The target is a flavodoxin domain-containing protein from Dorea longicatena.

Target sequence: MILYFSATGNGKYIAEQIAEKTDEKCMSIVDCICEDKYCFSNEKIFGMVVPTYFWRLPRIVAEYLGKLRIENCGYTFFLASYGTTTGEAGSMAKKIMAHNGQNFDAYYSVIMLDTWTPVFDLTNKNRVDKWLSDGKKQLKLVIGNIMSKRKGNFVDRKLYSRKPEL

Starting binder sequence: GRRRRFTPEAVQAMMQRSKEFARKLEGNKDLQEELKEFLKEFEAFMKDYEEAKKSDNKKRAKFFRRIMEQLFEEFEEFLNYVEERLQ

Predicted structure:
Amino acid sequence: MILYFSATGNGKYIAEQIAEKTDEKCMSIVDCICEDKYCFSNEKIFGMVVPTYFWRLPRIVAEYLGKLRIENCGYTFFLASYGTTTGEAGSMAKKIMAHNGQNFDAYYSVIMLDTWTPVFDLTNKNRVDKWLSDGKKQLKLVIGNIMSKRKGNFVDRKLYSRKPEL
Amino acid sequence: GRRRRFTPEAVQAMMQRSKEFARKLEGNKDLQEELKEFLKEFEAFMKDYEEAKKSDNKKRAKFFRRIMEQLFEEFEEFLNYVEERLQ
């Protein structure tokens, strides 16, 4: 089961690519909350795909993680998509899970794919092409690690940057 | 905080405030990028909220309103953070 929190479709796209390769299902965290679905047991793979907001975990995602129960799952992962850095998103997720005696087997990141914005139409084509290439490369590596059930933190340490000084 | 009202007028005021900050942030690419990516998410969830209201799904519309209220608070906190750091 691959959960995602996404409005722009980037997180949904990432989750769908992973689910296809792993023969898993996707579900929106919005739909999980609306259906009071917080417990997942006996999943072969359980993962989450979430954005970063201002270098942090979104509040709605943090609230969901606080209620989440994962039991007897074969492999678990957390994936943060990012524009500049993931910041505290991974450490916040780990702390929330640990408070309830839980953890993810692996932590990943993928640079955000820019799919819906008037600001990024034709005026930024070269920058858009670079983001799509970098994001595809990162996603391919992440899927390979998931298929091999690799454990650990695979987020580049450079992405742990705190809020930049103004 | 919790007393902050999510209204069309409050959203319009916050969007105007963000345009002013976008000009002030011209020399800070990281802050501009964070603001831009957040605004994409905010606008897309706003669209989902408006669609839920049109579909007469009161439970779903109420939930998207809650998401919008949290996003609005996160947005306000970011703009306050930036304002404290600007001269």
């Amino acid at each position: 089961m691959i959960l995602y929190f996404s409005a722009t479709g980037n997180g949904k796209y990432i989750a769908e690519q992973i689910a296809e390769k792993t023969d898993e299902k996707c579900m929106s965290i919005v739909d999980c909350i609306c259906e009071d679905k917080y417990c997942f047991s006996n999943e072969k793979i359980f993962g989450m795909v979430v954005p970063t907001y201002f270098w942090r975990l979104p509040r709605i995602v943090a609230e969901y993680l606080g209620k989440l129960r994962i039991e007897n799952c074969g492999y678990t992962f957390f994936l943060a998509s990012y524009g500049t850095t993931t910041g505290e998103a991974g450490s916040m997720a780990k702390k929330i899970m640990a408070h309830n005696g839980q953890n993810f087997d692996a932590y990943y990141s993928v640079i955000m794919l820019d799919t819906w914005t008037p600001v990024f139409d034709l005026t930024n084509k070269n920058r858009v092409d670079k983001w799509l290439s970098d994001g595809k490369k990162q996603l391919k590596l992440v899927i390979g690690n998931i298929m091999s059930k690799r454990k650990g933190n695979f987020v580049d340490r450079k992405l742990y940057s705190r809020k930049p000084e103004l | 905080g919790r007393r902050r009202r999510f209204t069309p007028e409050a959203v319009q005021a916050m969007m105007q405030r963000s345009k002013e900050f976008a000009r002030k942030l011209e020399g800070n690419k990281d802050l501009q990028e964070e603001l831009k990516e957040f605004l994409k998410e905010f606008e897309a969830f706003m669209k989902d909220y408006e669609e839920a209201k049109k579909s007469d799904n009161k439970k779903r519309a109420k939930f998207f309103r809650r998401i919008m209220e949290q996003l609005f608070e996160e947005f306000e906190e970011f703009l306050n953070y930036v304002e404290e750091r600007l001269q």

All structures and binding outcomes here are computed predictions, and none has been measured.

Step 1 mutates the binder with E34Q and E73R. E34, in helix 2, lies against target F54 and W55 and hydrogen-bonds to W55, T84 and the F54 backbone. E73, in helix 3, forms a salt bridge with target R59. The pair comes out level in the prediction, so the starting design remains the parent sequence. Q34 keeps most of the glutamate's contacts, though not the W55 hydrogen bond, and R73 puts a like charge beside R59. The lost salt bridge appears dispensable here.

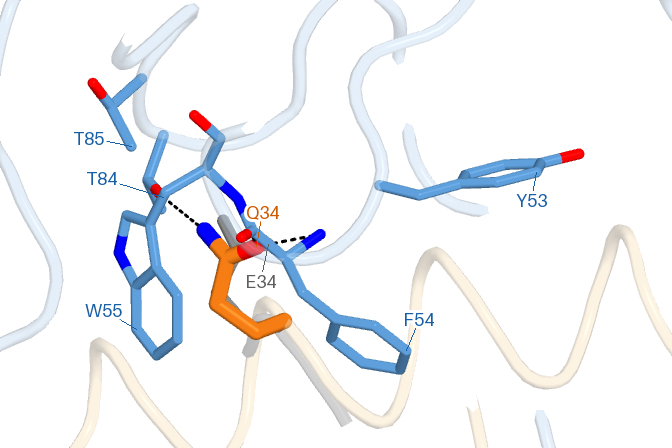
E34Q near target F54, W55 and T84, with the old side chain gray, the new one orange and target residues blue. Only one of the repeated predictions is pictured each time, with dashes for its possible hydrogen bonds; a bond that most other predictions lack is treated as absent in the text.

Step 2 combines F45L, R60Q and E74D. Binder F45, in helix 2, rests on target F5 and A7. In helix 3, R60 pairs with target D31, while E74 lies along target R59 and hydrogen-bonds to its backbone. The variant comes out behind in the prediction. L45 no longer reaches F5, Q60 keeps only a hydrogen bond to D31, and D74 trades the backbone bond for a salt bridge with R59. Shorter reach may be the shared problem.

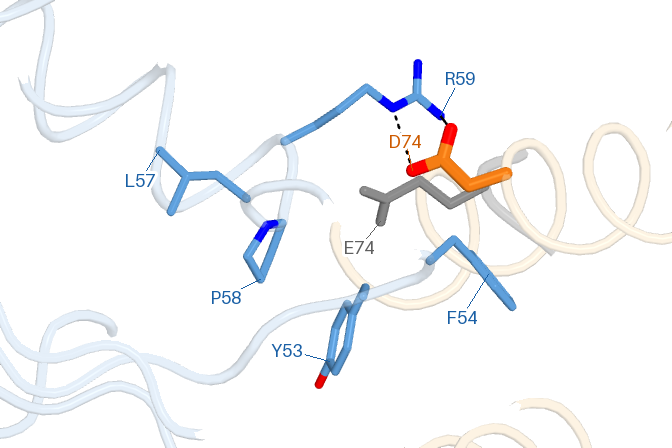
E74D beside target Y53, F54 and R59.

Step 3 tries E41D and R66Q. Binder E41, in helix 2, hydrogen-bonds to target Y53 and to the side chain and backbone of T8; R66, in helix 3, pairs with target E63. The prediction is essentially unchanged, and the parent sequence stays. D41 still bonds to T8 and Y53, although it misses the backbone, and Q66 leaves the interface. A shorter acid seems adequate at 41, and the E63 salt bridge optional.

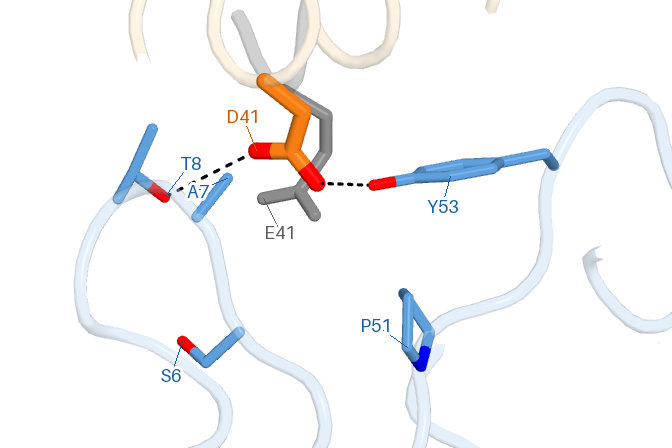
E41D near target A7, T8 and Y53.

Step 4 makes L71E and F78L in helix 3, where L71 touches target Y53 and F78 touches target F54 and W55. This design falls far behind in the prediction. E71 hydrogen-bonds to Y53, and L78 keeps only F54. Placing a charge in a hydrophobic contact probably costs more than the new bond returns, though the two mutations are not separated.

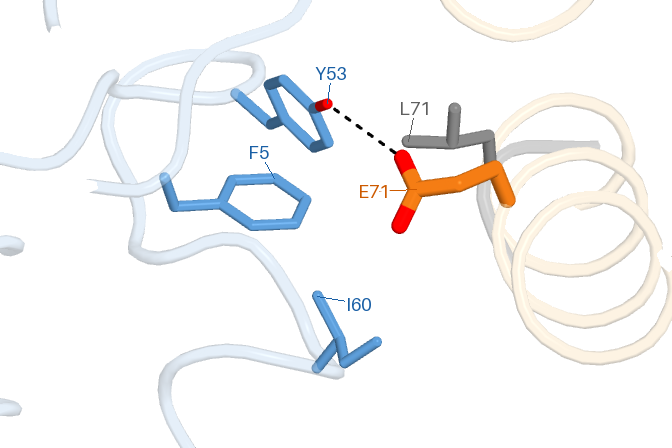
L71E with target F5, Y53 and I60.

Step 5 brings together E41D, L71K and F75I. Binder E41 bonds to target T8 and Y53, L71 leans on Y53, and F75, in helix 3, grazes target F54. In the prediction, the result is behind the parent sequence. D41 loses its bonds to T8, K71 still meets Y53, and I75 makes no lasting contact. Since E41D was tolerated in step 3, the charge at 71 or the lost ring at 75 is the likelier cause.

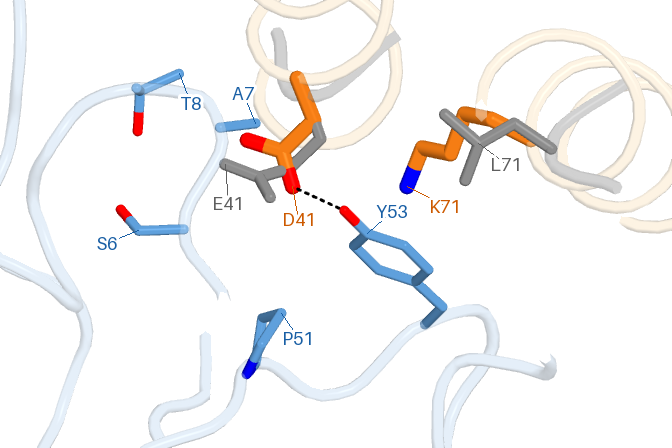
E41D and L71K, with target A7, T8 and Y53 among the residues drawn.

Step 6 introduces F45K and E74R, replacing the ring on target F5 and A7 and the acid along target R59. The prediction puts it behind. K45 keeps both contacts and bonds to the target S6 backbone. R74 shifts to the backbone of target Y53 and F54, close to positively charged R56. Repulsion there, or a charge on the nonpolar F5 patch, may outweigh the added hydrogen bonds.

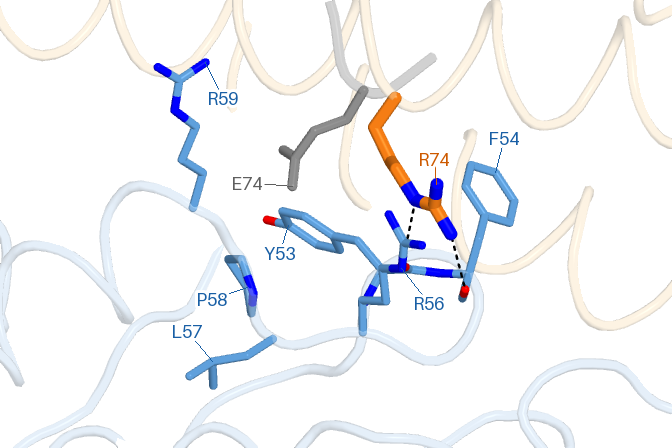
E74R among target Y53, F54, R56 and R59.

Step 7 applies E34N, R66M and L71D. Binder E34 engages target F54, W55 and T84, R66 pairs with target E63, and L71 touches target Y53. The variant lands far behind in the prediction. No reliable binding arrangement emerges, so new contacts cannot be read. A shortened side chain at 34 and another charge at 71 are both plausible causes.

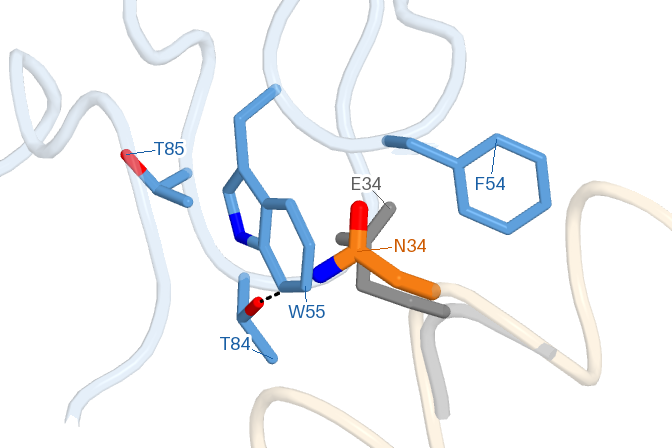
E34N with target F54, W55 and T84.

Step 8 tests E34F, F45D and E77P. Binder E34 bonds to target F54, W55 and T84, F45 covers target F5 and A7, and E77, in helix 3, pairs with target R59. This too comes out far behind in the prediction, with the binder's placement uncertain. Phenylalanine cannot make the glutamate's hydrogen bonds, aspartate suits a nonpolar patch poorly, and proline disrupts helices; any of these could contribute.

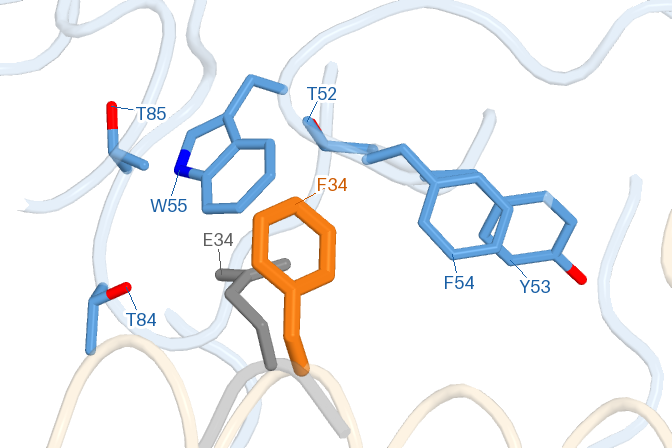
E34F with target F54, W55 and T84.

Step 9 makes N28D and E37R. Binder N28, in the loop before helix 2, only brushes target L166, and E37, in helix 2, touches target M112. The pair comes out ahead in the prediction and becomes the parent sequence. D28 forms a salt bridge with target R162, while R37 reaches target Y82 and bonds to the T52 backbone. Either new polar contact could account for the gain.

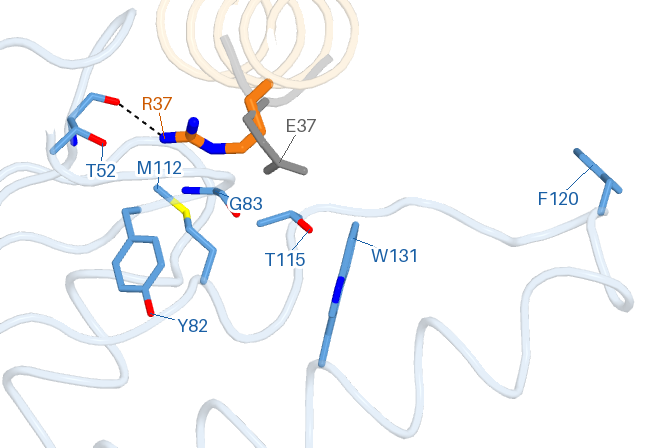
E37R near target T52, Y82 and M112.

Step 10 is the single mutation F45G, at a ring that now covers target F5, S6 and A7. It drops far behind in the prediction. G45 has only a glancing contact with A7. The lost hydrophobic surface is the likely reason, perhaps compounded by glycine loosening the helix.

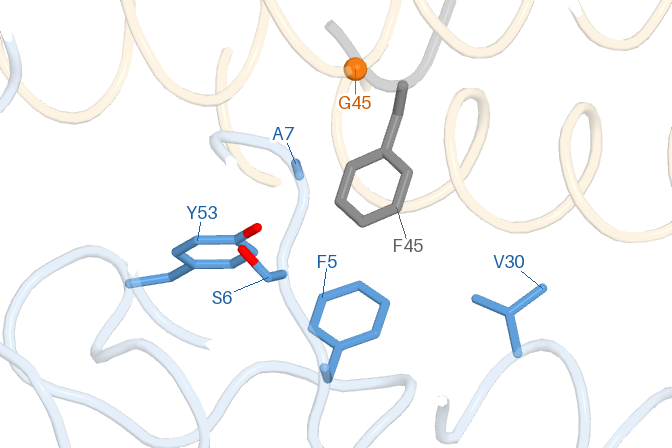
F45G beside target F5, S6 and A7.

Step 11 combines K40M, F45L and E74W. Binder K40, in helix 2, touches target W116, F45 covers target F5, S6 and A7, and E74 bonds to the target R59 backbone. The prediction leaves this variant far behind. M40 touches target T115 and W116, and W74 spreads over target Y53, F54, R56 and L166. That added bulk apparently does not compensate for losing the R59 bond and for L45 retreating to A7 alone.

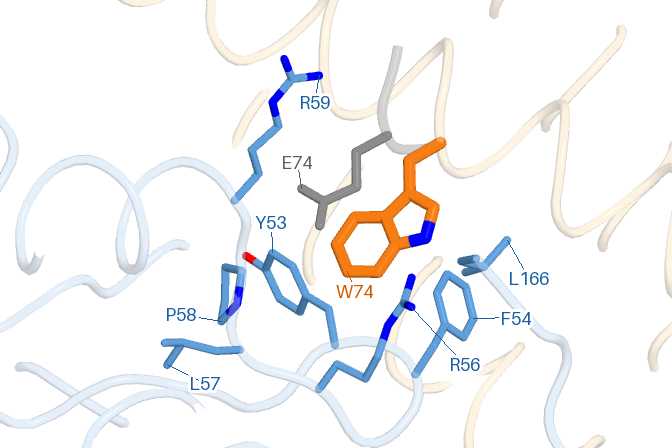
E74W among target Y53, F54, R56 and L166.

Step 12 changes only E84R, near the end of helix 3, where the glutamate has no persistent target contact. It comes out ahead in the prediction and is carried forward. R84 makes no lasting contact either, so the interface contacts do not explain the gain.

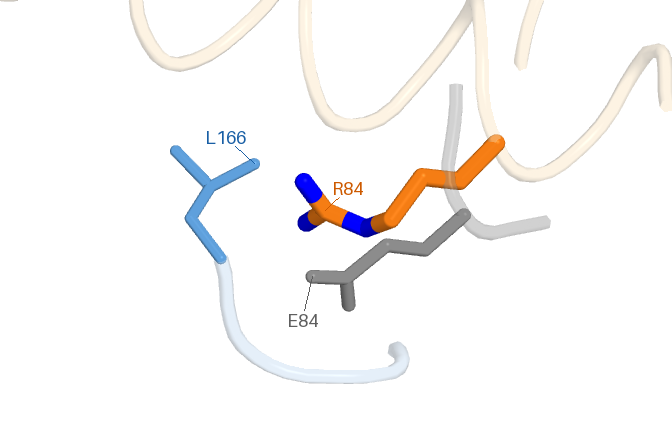
E84R with target L166.

Step 13 makes D30P and L35I in helix 2. Binder D30 touches target T84 and pairs with K163, while L35 has no regular partner on the target. The design finishes behind in the prediction. P30 touches T84 and target Y160 but cannot keep the salt bridge, I35 stays out of contact, and binder E34 loses its bond to the T84 backbone. Weaker polar contacts around T84 may be responsible.

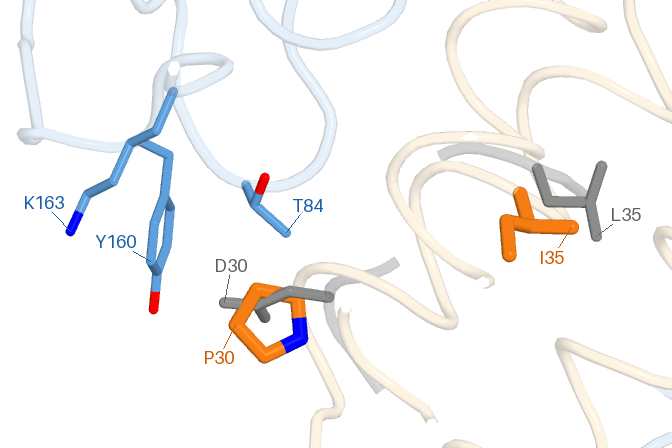
D30P and L35I, with target T84, Y160 and K163.

Step 14 applies R37Q, E77S and F78L. Binder R37 now bonds to target S81 and touches Y82, E77 pairs with target R59, and F78 touches target F54 and L166. The prediction places the trio ahead, making it the parent sequence. Q37 bonds to the target G83 backbone and touches M112, S77 only skims R59, and L78 keeps both partners. Binder L31, E34 and L35 all gain contact with F54, suggesting a closer fit around that ring, though no single mutation can be credited.

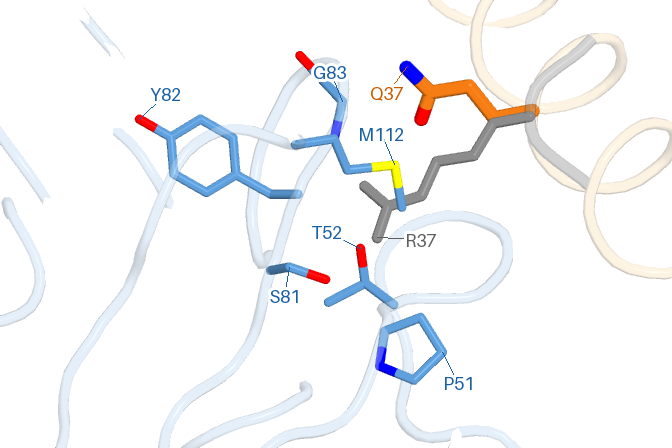
R37Q near target S81, Y82, G83 and M112.

Step 15 tries L35F and E74Q. Binder L35 now rests on target F54, and E74 still bonds to the target R59 backbone. This pair ends far behind in the prediction. F35 scarcely meets F54, binder L31 and V82 lose it, and Q74 makes only faint contacts. The larger ring may disturb the fit around F54, and the neutral amide may hold less well beside R59.

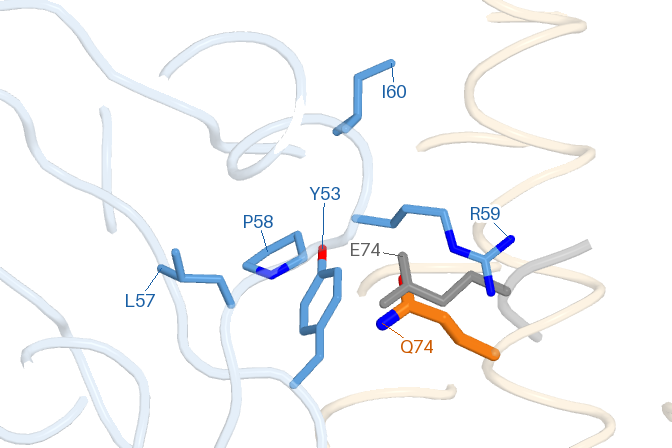
E74Q near target Y53, P58 and R59.

Step 16 makes Q37R and F63V. Binder Q37 contacts target G83 and M112, and F63, in helix 3, lies on target C34. The variant comes out behind in the prediction. R37 bonds to the target T52 backbone again and V63 touches target V30, I33 and C34, but binder E41 loses its backbone bond to target T8. That shift may matter, though which mutation causes it is unclear.

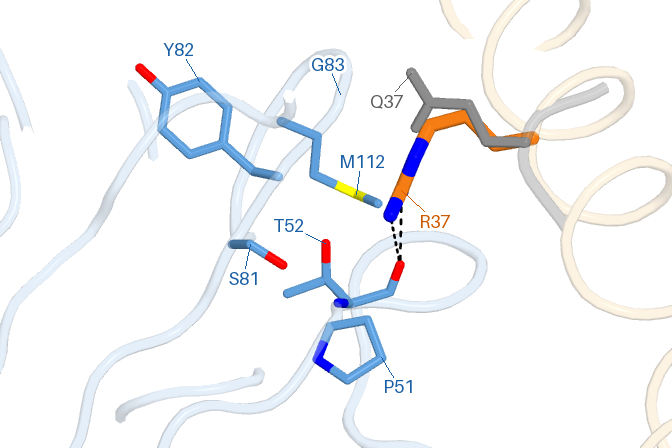
Q37R near target T52, G83 and M112.

Step 17 pairs E34Q with F64L. Binder E34 bonds to target F54 and T84 and lies against F54 and W55; F64, in helix 3, touches target V30. The prediction has it far behind. L64 still reaches V30, but Q34 keeps only the F54 backbone bond, and binder L31 and L35 come away from F54. E34Q was tolerated in step 1, so either this parent sequence depends more on the glutamate or F64L shares the blame.

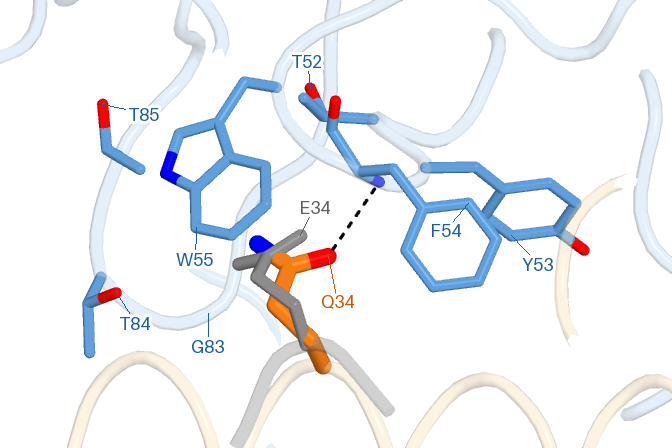
E34Q with target F54, W55 and T84.

The best design is that of step 14, which differs from the start by N28D, E37Q, E77S, F78L and E84R. It comes out far ahead of the start in the prediction, with a confidently modelled interface.

Final binder sequence: GRRRRFTPEAVQAMMQRSKEFARKLEGDKDLQEELKQFLKEFEAFMKDYEEAKKSDNKKRAKFFRRIMEQLFEEFESLLNYVERRLQ

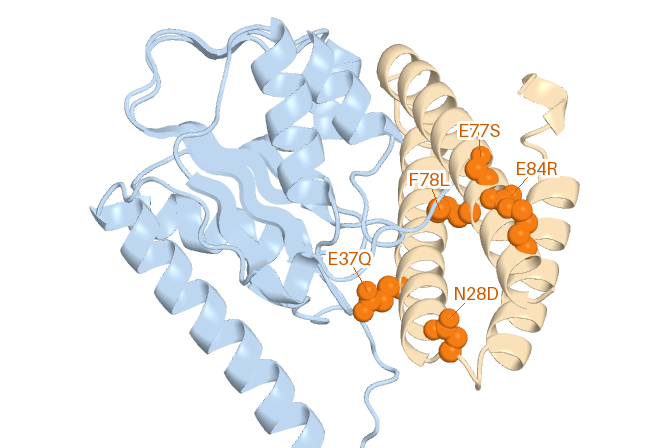
The whole final complex, with the target pale blue, the binder pale orange and side chains that differ from the start as orange spheres.

The predictions favor a binder whose helices 2 and 3 surround target F54 with hydrophobic side chains, here L31, L35, F38, L78, Y81 and V82. They favor phenylalanine at binder position 45 over target F5 and A7, the one requirement supported by a lone mutation. Binder F63, F64 and I67 supply further nonpolar cover for target V30, I33 and C34.

Among polar positions, the predictions favor side chains that reach the target backbone: binder E34 to F54 and T84, Q37 to G83, and E74 to R59. Position 41 accepts either acid beside target T8 and Y53. Binder D28 opposite target R162 belongs to a favored pair, and R84 helps for reasons the contacts do not show. The salt bridges from binder 66, 73 and 77 appear expendable.

The changes to avoid are shrinking or charging position 45, charging position 71, and replacing E74 or L35. Every such variant falls behind in the prediction, although all except F45G carry other mutations as well.